Student: The target is an NAD-binding Rossmann-fold oxidoreductase from Bacillota, possibly just one domain of it.

Target sequence: MERKIRWGLLGSGSIVDRWICGAKQLNDVEIVAVSSRTIESAQKMAQKHDIPLALEYEALLKRTDIDVVYIPVPHPAHKKMAIMAMEHGKSVLVEKPACVNEGELIEVLECAQNNNVFFMYKIFSDDEQDKVIIK

Starting nanobody, numbered sequentially along the chain: QVQLQESGGGLVQPGGSLRLSCAASGRTSGTLAESWFRQAPGKEREFVAVAVRVGGGTFYADSVQGRFTVSRDDAKNTVYLQMNSLKPEDTAVYYCAILRLDDNGKFQDYWGQGTQVTVSA

This is the structural model for those sequences.
């Protein structure tokens, strides 16, 4: 049985708009829900892109029809968001630097391993490094 | 079941170029990312490059940044690794891998059998 990858979005803004446009060009991707700091921002994003659900963060993570979440925000709380998502069995893609030090990255990767999910992130630095860590 | 077949490896002189191909067949829907890894004799397998399907990002190990380019041909279900300015330290078996959603809703890694790249004078 072939399945679509079912995404939840944990944020709003122009980087999320661009991400959604790319995702809609793929045949095997479905965007199930969006969440943001406010329900109003989530509702606006959902209406703009015809996303079925606008939910608060935890309500989105409790859904059983979401496989992976996208976290676009370079926010101090993104490590906590990633760990919470993985503890609900969701795989995670983080667009901006997820962790500020090696210890935080190790914690996130152990969480991914313990929950049999993947964690993927991109790090920008002054020497133009990009990194993707899978699992 | 998905099957991956790498090709394009070989012997090349330092400074030369090779293009690796990885053709995917079988059940390919639900693929999140296609990647290249390599393993030199006596070393651990290391990340080389990845193309993320959603969002279109490509990412590279520091050691190959600016020399290698990953790309894909959706019509052929094939991912490529263009390797330029090859160095002896690039000598390794190169593996194609995909991260794909299985029938149980879990992401799994699927690997090809590898293709040898040798860079020597």
């Amino acid at each position: 049985m072939e399945r679509k990858i079912r995404w939840g979005l944990l944020g709003s803004g122009s980087i999320v708009d661009r991400w959604i446009c790319g995702a809609k060009q793929l045949n095997d991707v479905e965007i199930v829900a969006v969440s943001s700091r406010t329900i109003e921002s989530a509702q606006k994003m959902a209406q703009k892109h015809d996303i079925p659900l606008a939910l608060e963060y935890e309500a989105l993570l409790k859904r059983t029809d979401i496989d992976v979440v996208y976290i676009p925000v370079p926010h101090p709380a993104h490590k906590k968001m990633a760990i919470m998502a993985m503890e609900h069995g969701k795989s995670v893609l983080v667009e901006k630097p997820a962790c500020v030090n090696e210890g935080e990255l190790i914690e996130v990767l152990e969480c991914a391993q313990n929950n049999n999910v993947f964690f993927m992130y991109k790090i920008f630095s002054d020497d133009e490094q990009d990194k993707v860590i899978i699992k | 079941q998905v099957q991956l077949q790498e090709s394009g490896g070989g012997l090349v002189q330092p400074g030369g170029s090779l293009r690796l191909s990885c053709a995917a067949s079988g059940r390919t829907s639900g693929t999140l990312a296609e990647s290249w890894f390599r393993q030199a004799p006596g070393k651990e397998r290391e990340f080389v490059a990845v193309a993320v399907r959603v969002g279109g990002g490509t990412f590279y190990a520091d050691s190959v940044q600016g020399r290698f380019t990953v790309s894909r041909d959706d019509a052929k279900n094939t991912v490529y690794l263009q390797m330029n300015s090859l160095k002896p330290e690039d000598t390794a078996v190169y593996y194609c891998a995909i991260l794909r959603l299985d029938d149980n809703g879990k992401f799994q890694d699927y690997w090809g059998q590898g293709t040898q790249v040798t860079v020597s004078a």

Tutor: All structures and binding effects discussed here come from computation, not measurement.

Student: The first design edits the binder's Asp109 to Trp, in CDR3. The aspartate only grazes target Ile134. What happens?

Tutor: Predicted binding is improved, and this becomes the incumbent. Trp109 rests against Ile134, while binder Phe47 gains contact with target Val132 and binder Val50 with Ile134. A broad ring probably covers this hydrophobic strand better than a small, charged side chain.

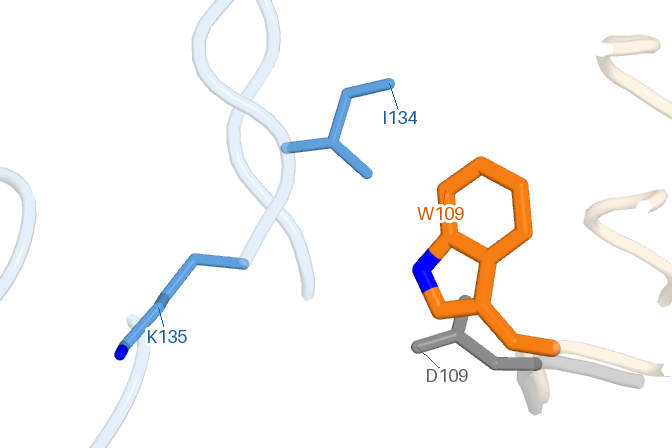
Asp109 to Trp beside Ile134 and Lys135, with the old side chain gray, the new one orange and target residues blue. In every panel, a dashed line is a polar contact in that particular model; the text follows the consensus of the predictions, so the two can differ.

Student: In CDR1, Gly30 makes a backbone hydrogen bond to target Asp28. What about Gly30 to Leu?

Tutor: That is predicted to strengthen binding, so it joins Trp109 in the incumbent. Leucine keeps the hydrogen bond and lies against target Arg3, Lys4 and Ile5. It likely fills space that glycine leaves empty, since even arginine and lysine offer nonpolar stems to lean on.

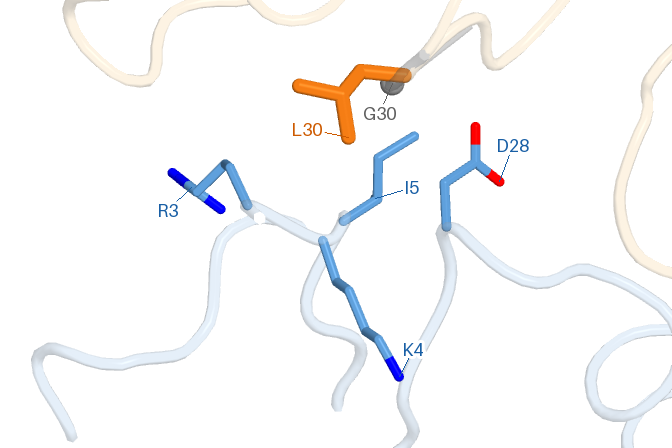
Gly30 to Leu, with target Arg3, Lys4, Ile5 and Asp28.

Student: Phe107 in CDR3 sits against target Ile5, Val68, Ser91 and Phe118. How does Phe107 to Tyr fare?

Tutor: It is predicted to be very damaging. Tyrosine keeps the other partners but loses Ile5, as does binder Leu101. A salt bridge from binder Arg53 to target Asp28 appears, as does a hydrogen bond from binder Ser29 to target Glu2, without compensating. The added hydroxyl may be hard to accommodate in this mostly nonpolar patch.

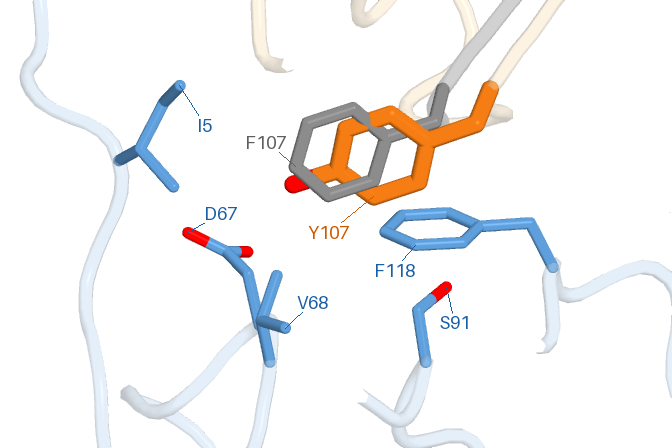
Phe107 to Tyr among target Ile5, Val68, Ser91 and Phe118.

Student: And Leu30 to Tyr, where leucine contacts target Arg3, Lys4 and Ile5 and bonds to Asp28?

Tutor: Predicted binding is sharply reduced. Tyrosine still meets Arg3, Lys4 and Ile5, reaches Glu2 and hydrogen-bonds to the Arg3 backbone, but the bond to Asp28 is gone. Perhaps the ring pushes CDR1 out of position.

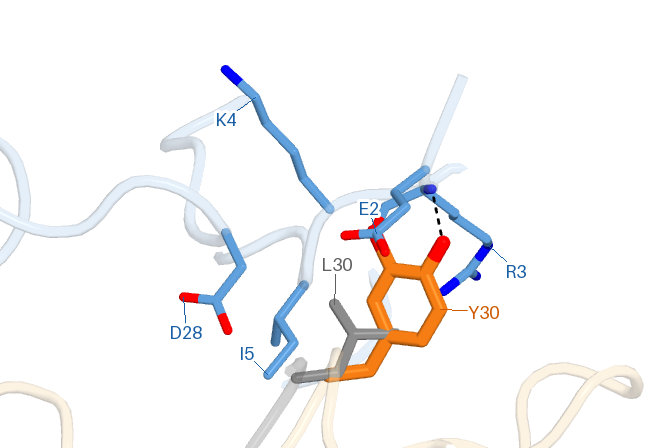
Leu30 to Tyr, with target Glu2, Arg3, Lys4, Ile5 and Asp28.

Student: This design combines Val54 to Tyr and Gly55 to Ser in CDR2 with Leu101 to Val in CDR3. Val54 nestles among target Trp7, Trp19, Ala23, Leu26 and Val29, Gly55 brushes Trp19, and Leu101 contacts Ile5 and Asp67.

Tutor: Together they are predicted to weaken binding greatly. No reliable binding arrangement emerges, so there are no new contacts to describe. Tyrosine might overfill the hollow beside the target's helix, but the edits cannot be judged separately.

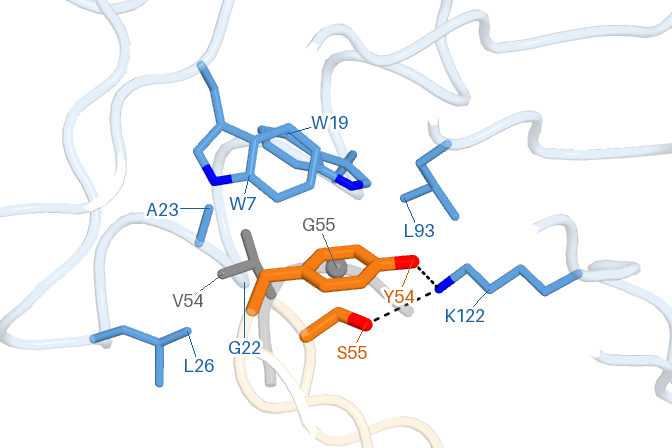
Val54 to Tyr and Gly55 to Ser, near target Trp7, Trp19, Ala23 and Leu26.

Student: What about Leu30 to Phe, Leu99 to His and Leu101 to Phe? Leu30 lies along target Arg3 to Ile5, Leu99 in CDR3 touches Phe118, and Leu101 meets Ile5 and Asp67.

Tutor: Predicted binding falls steeply, and again the nanobody's placement is too uncertain to read. Swapping these leucines for rigid rings could crowd the interface, though no single edit can be blamed.

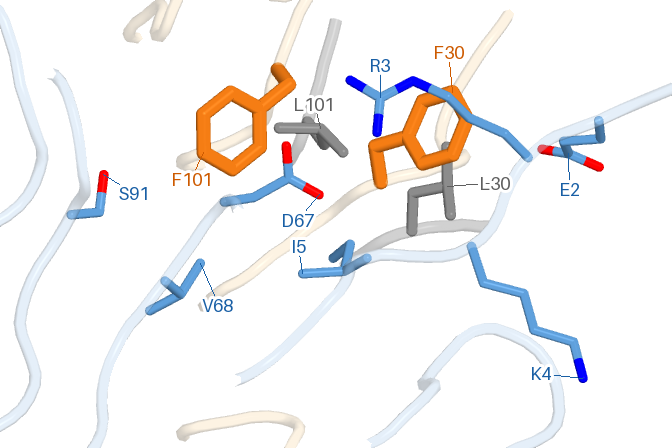
Leu30 to Phe and Leu101 to Phe, near target Arg3, Lys4, Ile5 and Asp67.

Student: Now Leu32 to Ile in CDR1, Phe59 to Trp in CDR2 and Asn104 to Ser in CDR3. Leu32 contacts target Trp7 and Phe118, Phe59 contacts Lys122 and Val132, and Asn104 has no lasting partner.

Tutor: The combination is predicted to be advantageous, and all three enter the incumbent. Ile32 keeps its partners and adds target Val68. Trp59 gives up Lys122 but spreads across Leu93, Glu95, Met120, Tyr121 and Val132, while Ser104 remains unengaged. Binder Phe107 trades target Ile5 for Asp67. Fuller coverage of the target's strands is a plausible cause, but the credit belongs to the set.

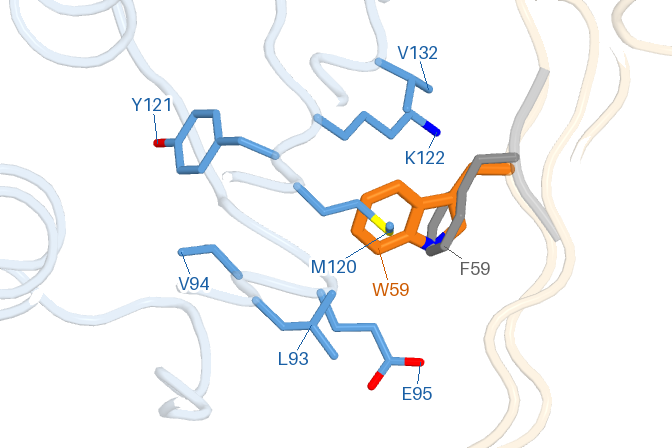
Phe59 to Trp, with target Leu93, Glu95, Met120, Tyr121, Lys122 and Val132.

Student: Thr31 in CDR1 only skims target Ile5 and Asp28. Does Thr31 to Ile matter?

Tutor: Predicted binding is essentially unchanged, and the incumbent keeps threonine. Isoleucine is just as peripheral, although binder Phe107 regains target Ile5. Extra hydrophobicity presumably offers little where it cannot be buried.

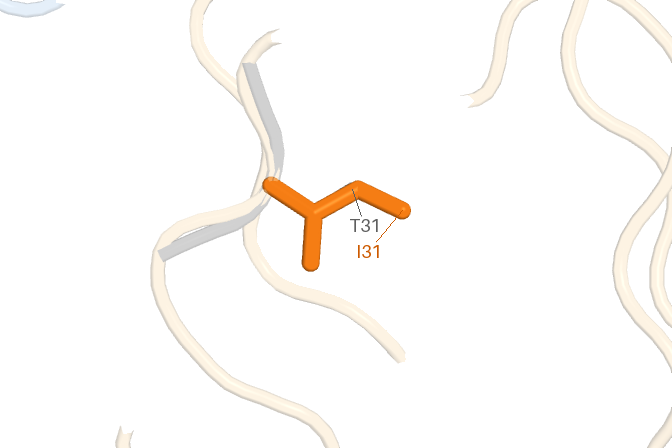
Thr31 to Ile, with no target residue near enough to be drawn.

Student: Suppose we take Leu30 to Gly, Trp59 to Phe and, in CDR3, Asp102 to Glu. Leu30 covers target Arg3 to Ile5, Trp59 spans the patch around Met120, and Asp102 has no stable contact.

Tutor: This is predicted to weaken binding. Gly30 retains only the backbone bond to target Asp28, Phe59 returns to Lys122 and Val132, and Glu102 hardly reaches Arg3. The lost packing is the likely cost, consistent with the earlier designs, though each edit's share is unknown.

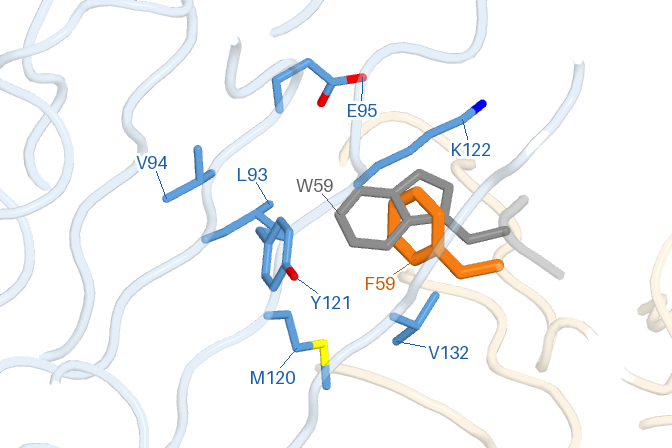
Trp59 to Phe, with target Leu93, Glu95, Met120, Tyr121, Lys122 and Val132.

Student: How about Leu30 to Phe, Leu99 to Tyr and Phe107 to Ser? The leucines touch target Arg3 to Ile5 and Phe118, respectively, and Phe107 meets Asp67, Val68, Ser91 and Phe118.

Tutor: Those edits are predicted to be severely damaging, and they yield no dependable model of the complex. Serine would leave much of the phenylalanine's space empty, while the new rings might fit poorly, but these are guesses about a combined effect.

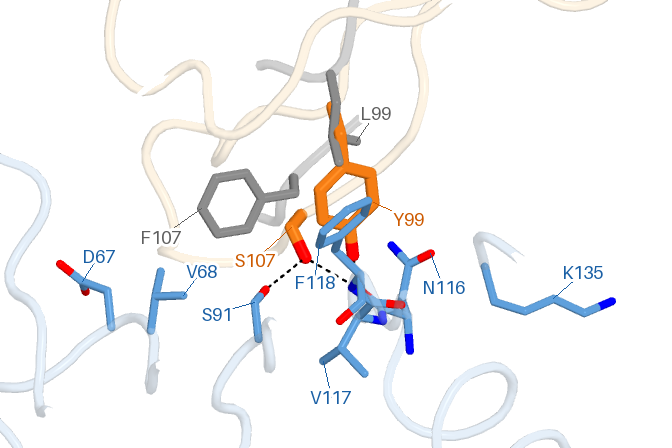
Phe107 to Ser and Leu99 to Tyr, near target Asp67, Val68, Ser91 and Phe118.

Student: Ile32 rests on target Trp7, Val68 and Phe118. What does Ile32 to Pro do?

Tutor: It is predicted to weaken binding drastically. Proline loses all those partners and touches target Ile5 instead. It probably cannot reach far enough into the hydrophobic cluster, and its constrained backbone may also reshape CDR1.

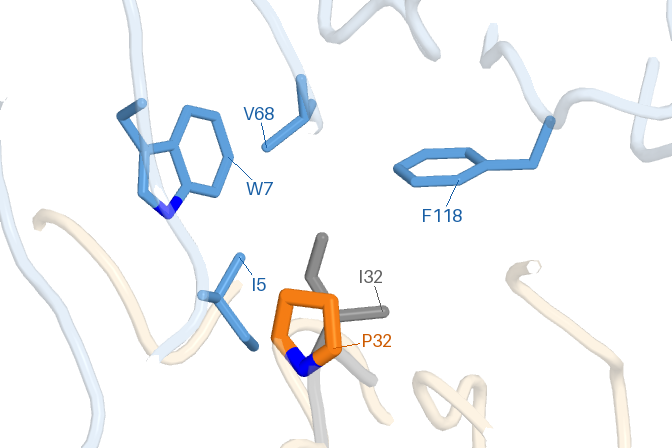
Ile32 to Pro, with target Ile5, Trp7, Val68 and Phe118.

Student: And Arg53 to His in CDR2, where arginine makes only glancing contact with target Leu26?

Tutor: That edit is predicted to be tolerated, with no real gain, so arginine stays. Histidine likewise just brushes Leu26, and binder Asp62 loses touch with target Gln129. Position 53 seems to contribute little directly.

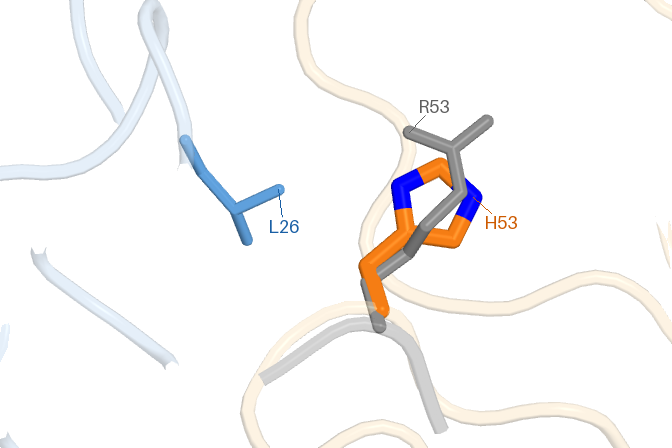
Arg53 to His beside target Leu26.

Student: Leu99 leans on target Phe118. What follows from Leu99 to Trp?

Tutor: A large reduction in predicted binding. Tryptophan keeps Phe118 and adds Val117, but other binder residues lose target partners: Ile32 loses Phe118, Trp59 loses Leu93 and Phe107 loses Val68. The bulky ring appears to disturb the surrounding fit, which would also suit the results for designs carrying histidine or tyrosine here.

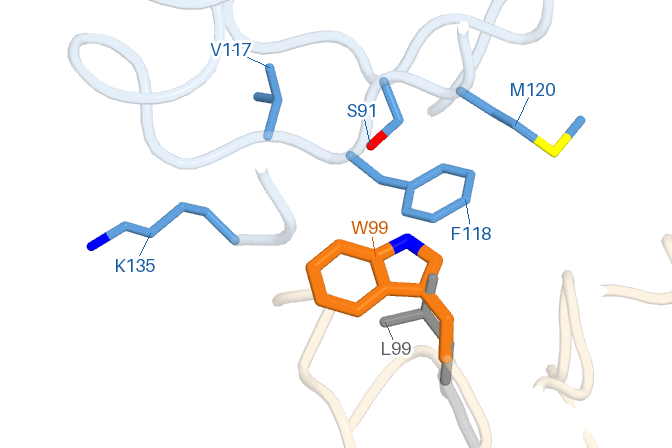
Leu99 to Trp, with target Ser91, Val117, Phe118 and Met120.

Student: Consider Leu30 to Met, Val54 to Thr and Leu101 to Glu. Leu30 contacts target Arg3 to Ile5; Val54 contacts Trp7, Trp19, Ala23 and Leu26; and Leu101 contacts Arg3, Ile5 and Asp67.

Tutor: Predicted binding is strongly reduced. Met30 preserves leucine's contacts. Thr54 gains a backbone hydrogen bond to target Trp19 but loses Ala23, and Glu101 forms a salt bridge with Arg3 but leaves Ile5 and Asp67. The polar gains may not repay the lost nonpolar packing, though no edit is isolated.

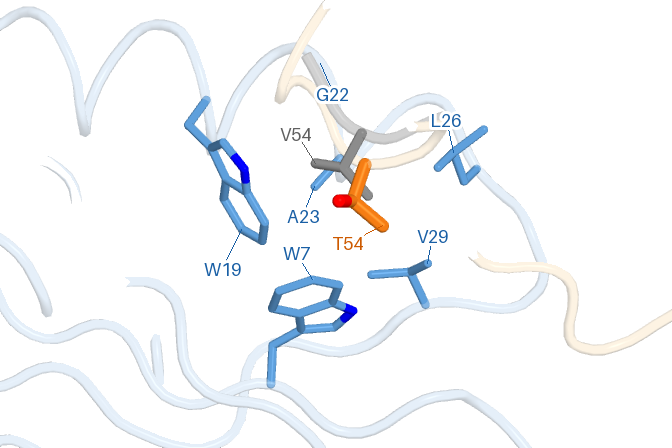
Val54 to Thr among target Trp7, Trp19, Ala23 and Leu26.

Student: What of Leu30 to Ile, Ile32 to Val and Leu101 to Phe? Their present target partners are Arg3 to Ile5 and Asp28 for Leu30; Trp7, Val68 and Phe118 for Ile32; and Arg3, Ile5 and Asp67 for Leu101.

Tutor: The set is predicted to be highly damaging. Ile30 shifts to target Met1, Ile5 and Asp28, losing the backbone hydrogen bond. Val32 only grazes Ile5 and Phe118, while Phe101 keeps leucine's partners and adds Met1. All remain hydrophobic, which suggests that shape matters too, without showing which edit costs most.

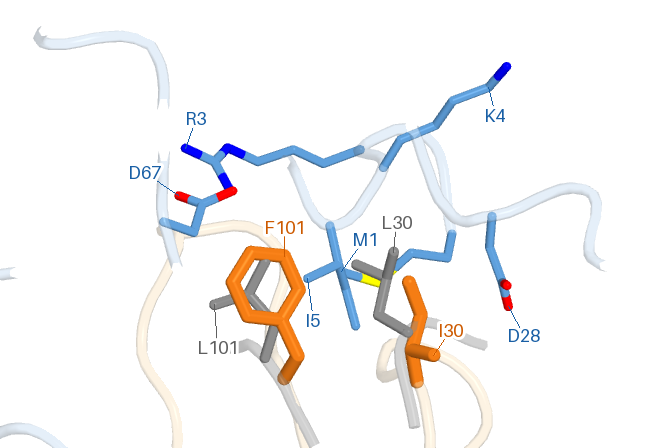
Leu30 to Ile and Leu101 to Phe, with target Met1, Arg3, Ile5, Asp28 and Asp67.

Student: And Leu101 to Tyr alone, replacing the leucine that sits against target Arg3, Ile5 and Asp67?

Tutor: Predicted binding is reduced. Tyrosine contacts and hydrogen-bonds to both Arg3 and Asp67 but lets go of Ile5, and binder Ile32 loses target Val68. Hydrogen bonds near the surface compete with water, so they may be worth less than leucine's fit.

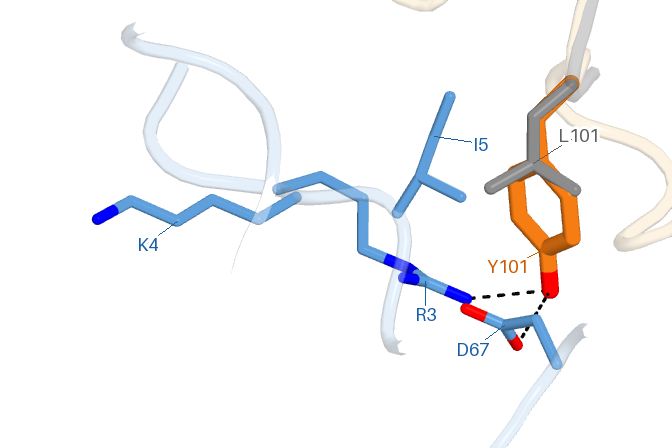
Leu101 to Tyr, with target Arg3, Lys4, Ile5 and Asp67.

Student: Which design is best overall?

Tutor: The incumbent carrying Gly30 to Leu, Leu32 to Ile, Phe59 to Trp, Asn104 to Ser and Asp109 to Trp. Its predicted binding is greatly improved over the starting nanobody, and its interface is modelled with confidence.

Final sequence: QVQLQESGGGLVQPGGSLRLSCAASGRTSLTIAESWFRQAPGKEREFVAVAVRVGGGTWYADSVQGRFTVSRDDAKNTVYLQMNSLKPEDTAVYYCAILRLDDSGKFQWYWGQGTQVTVSA

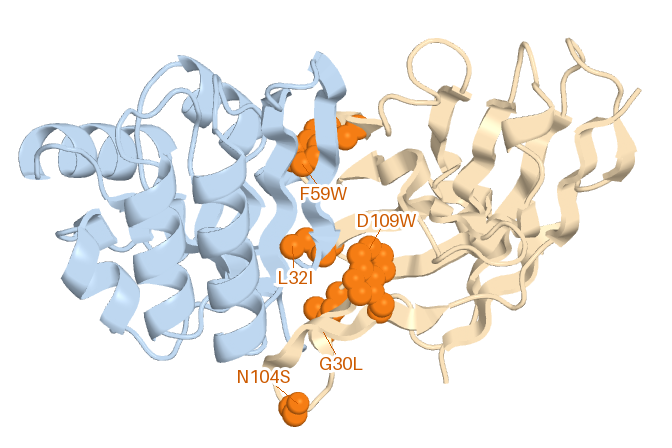
The whole final complex, with the target pale blue, the binder pale orange and side chains that differ from the start as orange spheres.

Student: So what does this target want from a binder?

Tutor: The predictions favor closely fitted hydrophobic side chains across its strands and the neighboring helix. Around target Phe118, they favor binder Ile32, Leu99 and Phe107. Near target Arg3 and Ile5, they favor leucines at binder positions 30 and 101, with Leu30 keeping its backbone bond to Asp28. Compact binder Val54 occupies the hollow by target Trp7 and Trp19, though it is only ever varied alongside other edits.

Large rings are favored where there seems to be room: binder Trp109 on target Ile134, supported by binder Phe47 and Val50, and, as part of a combined edit, binder Trp59 around target Met120. Binder positions 31 and 53 appear permissive.

The predictions argue against tyrosine at binder positions 30, 101 and 107, tryptophan at 99 and proline at 32, and more generally against trading a snug nonpolar fit for an extra hydrogen bond or salt bridge.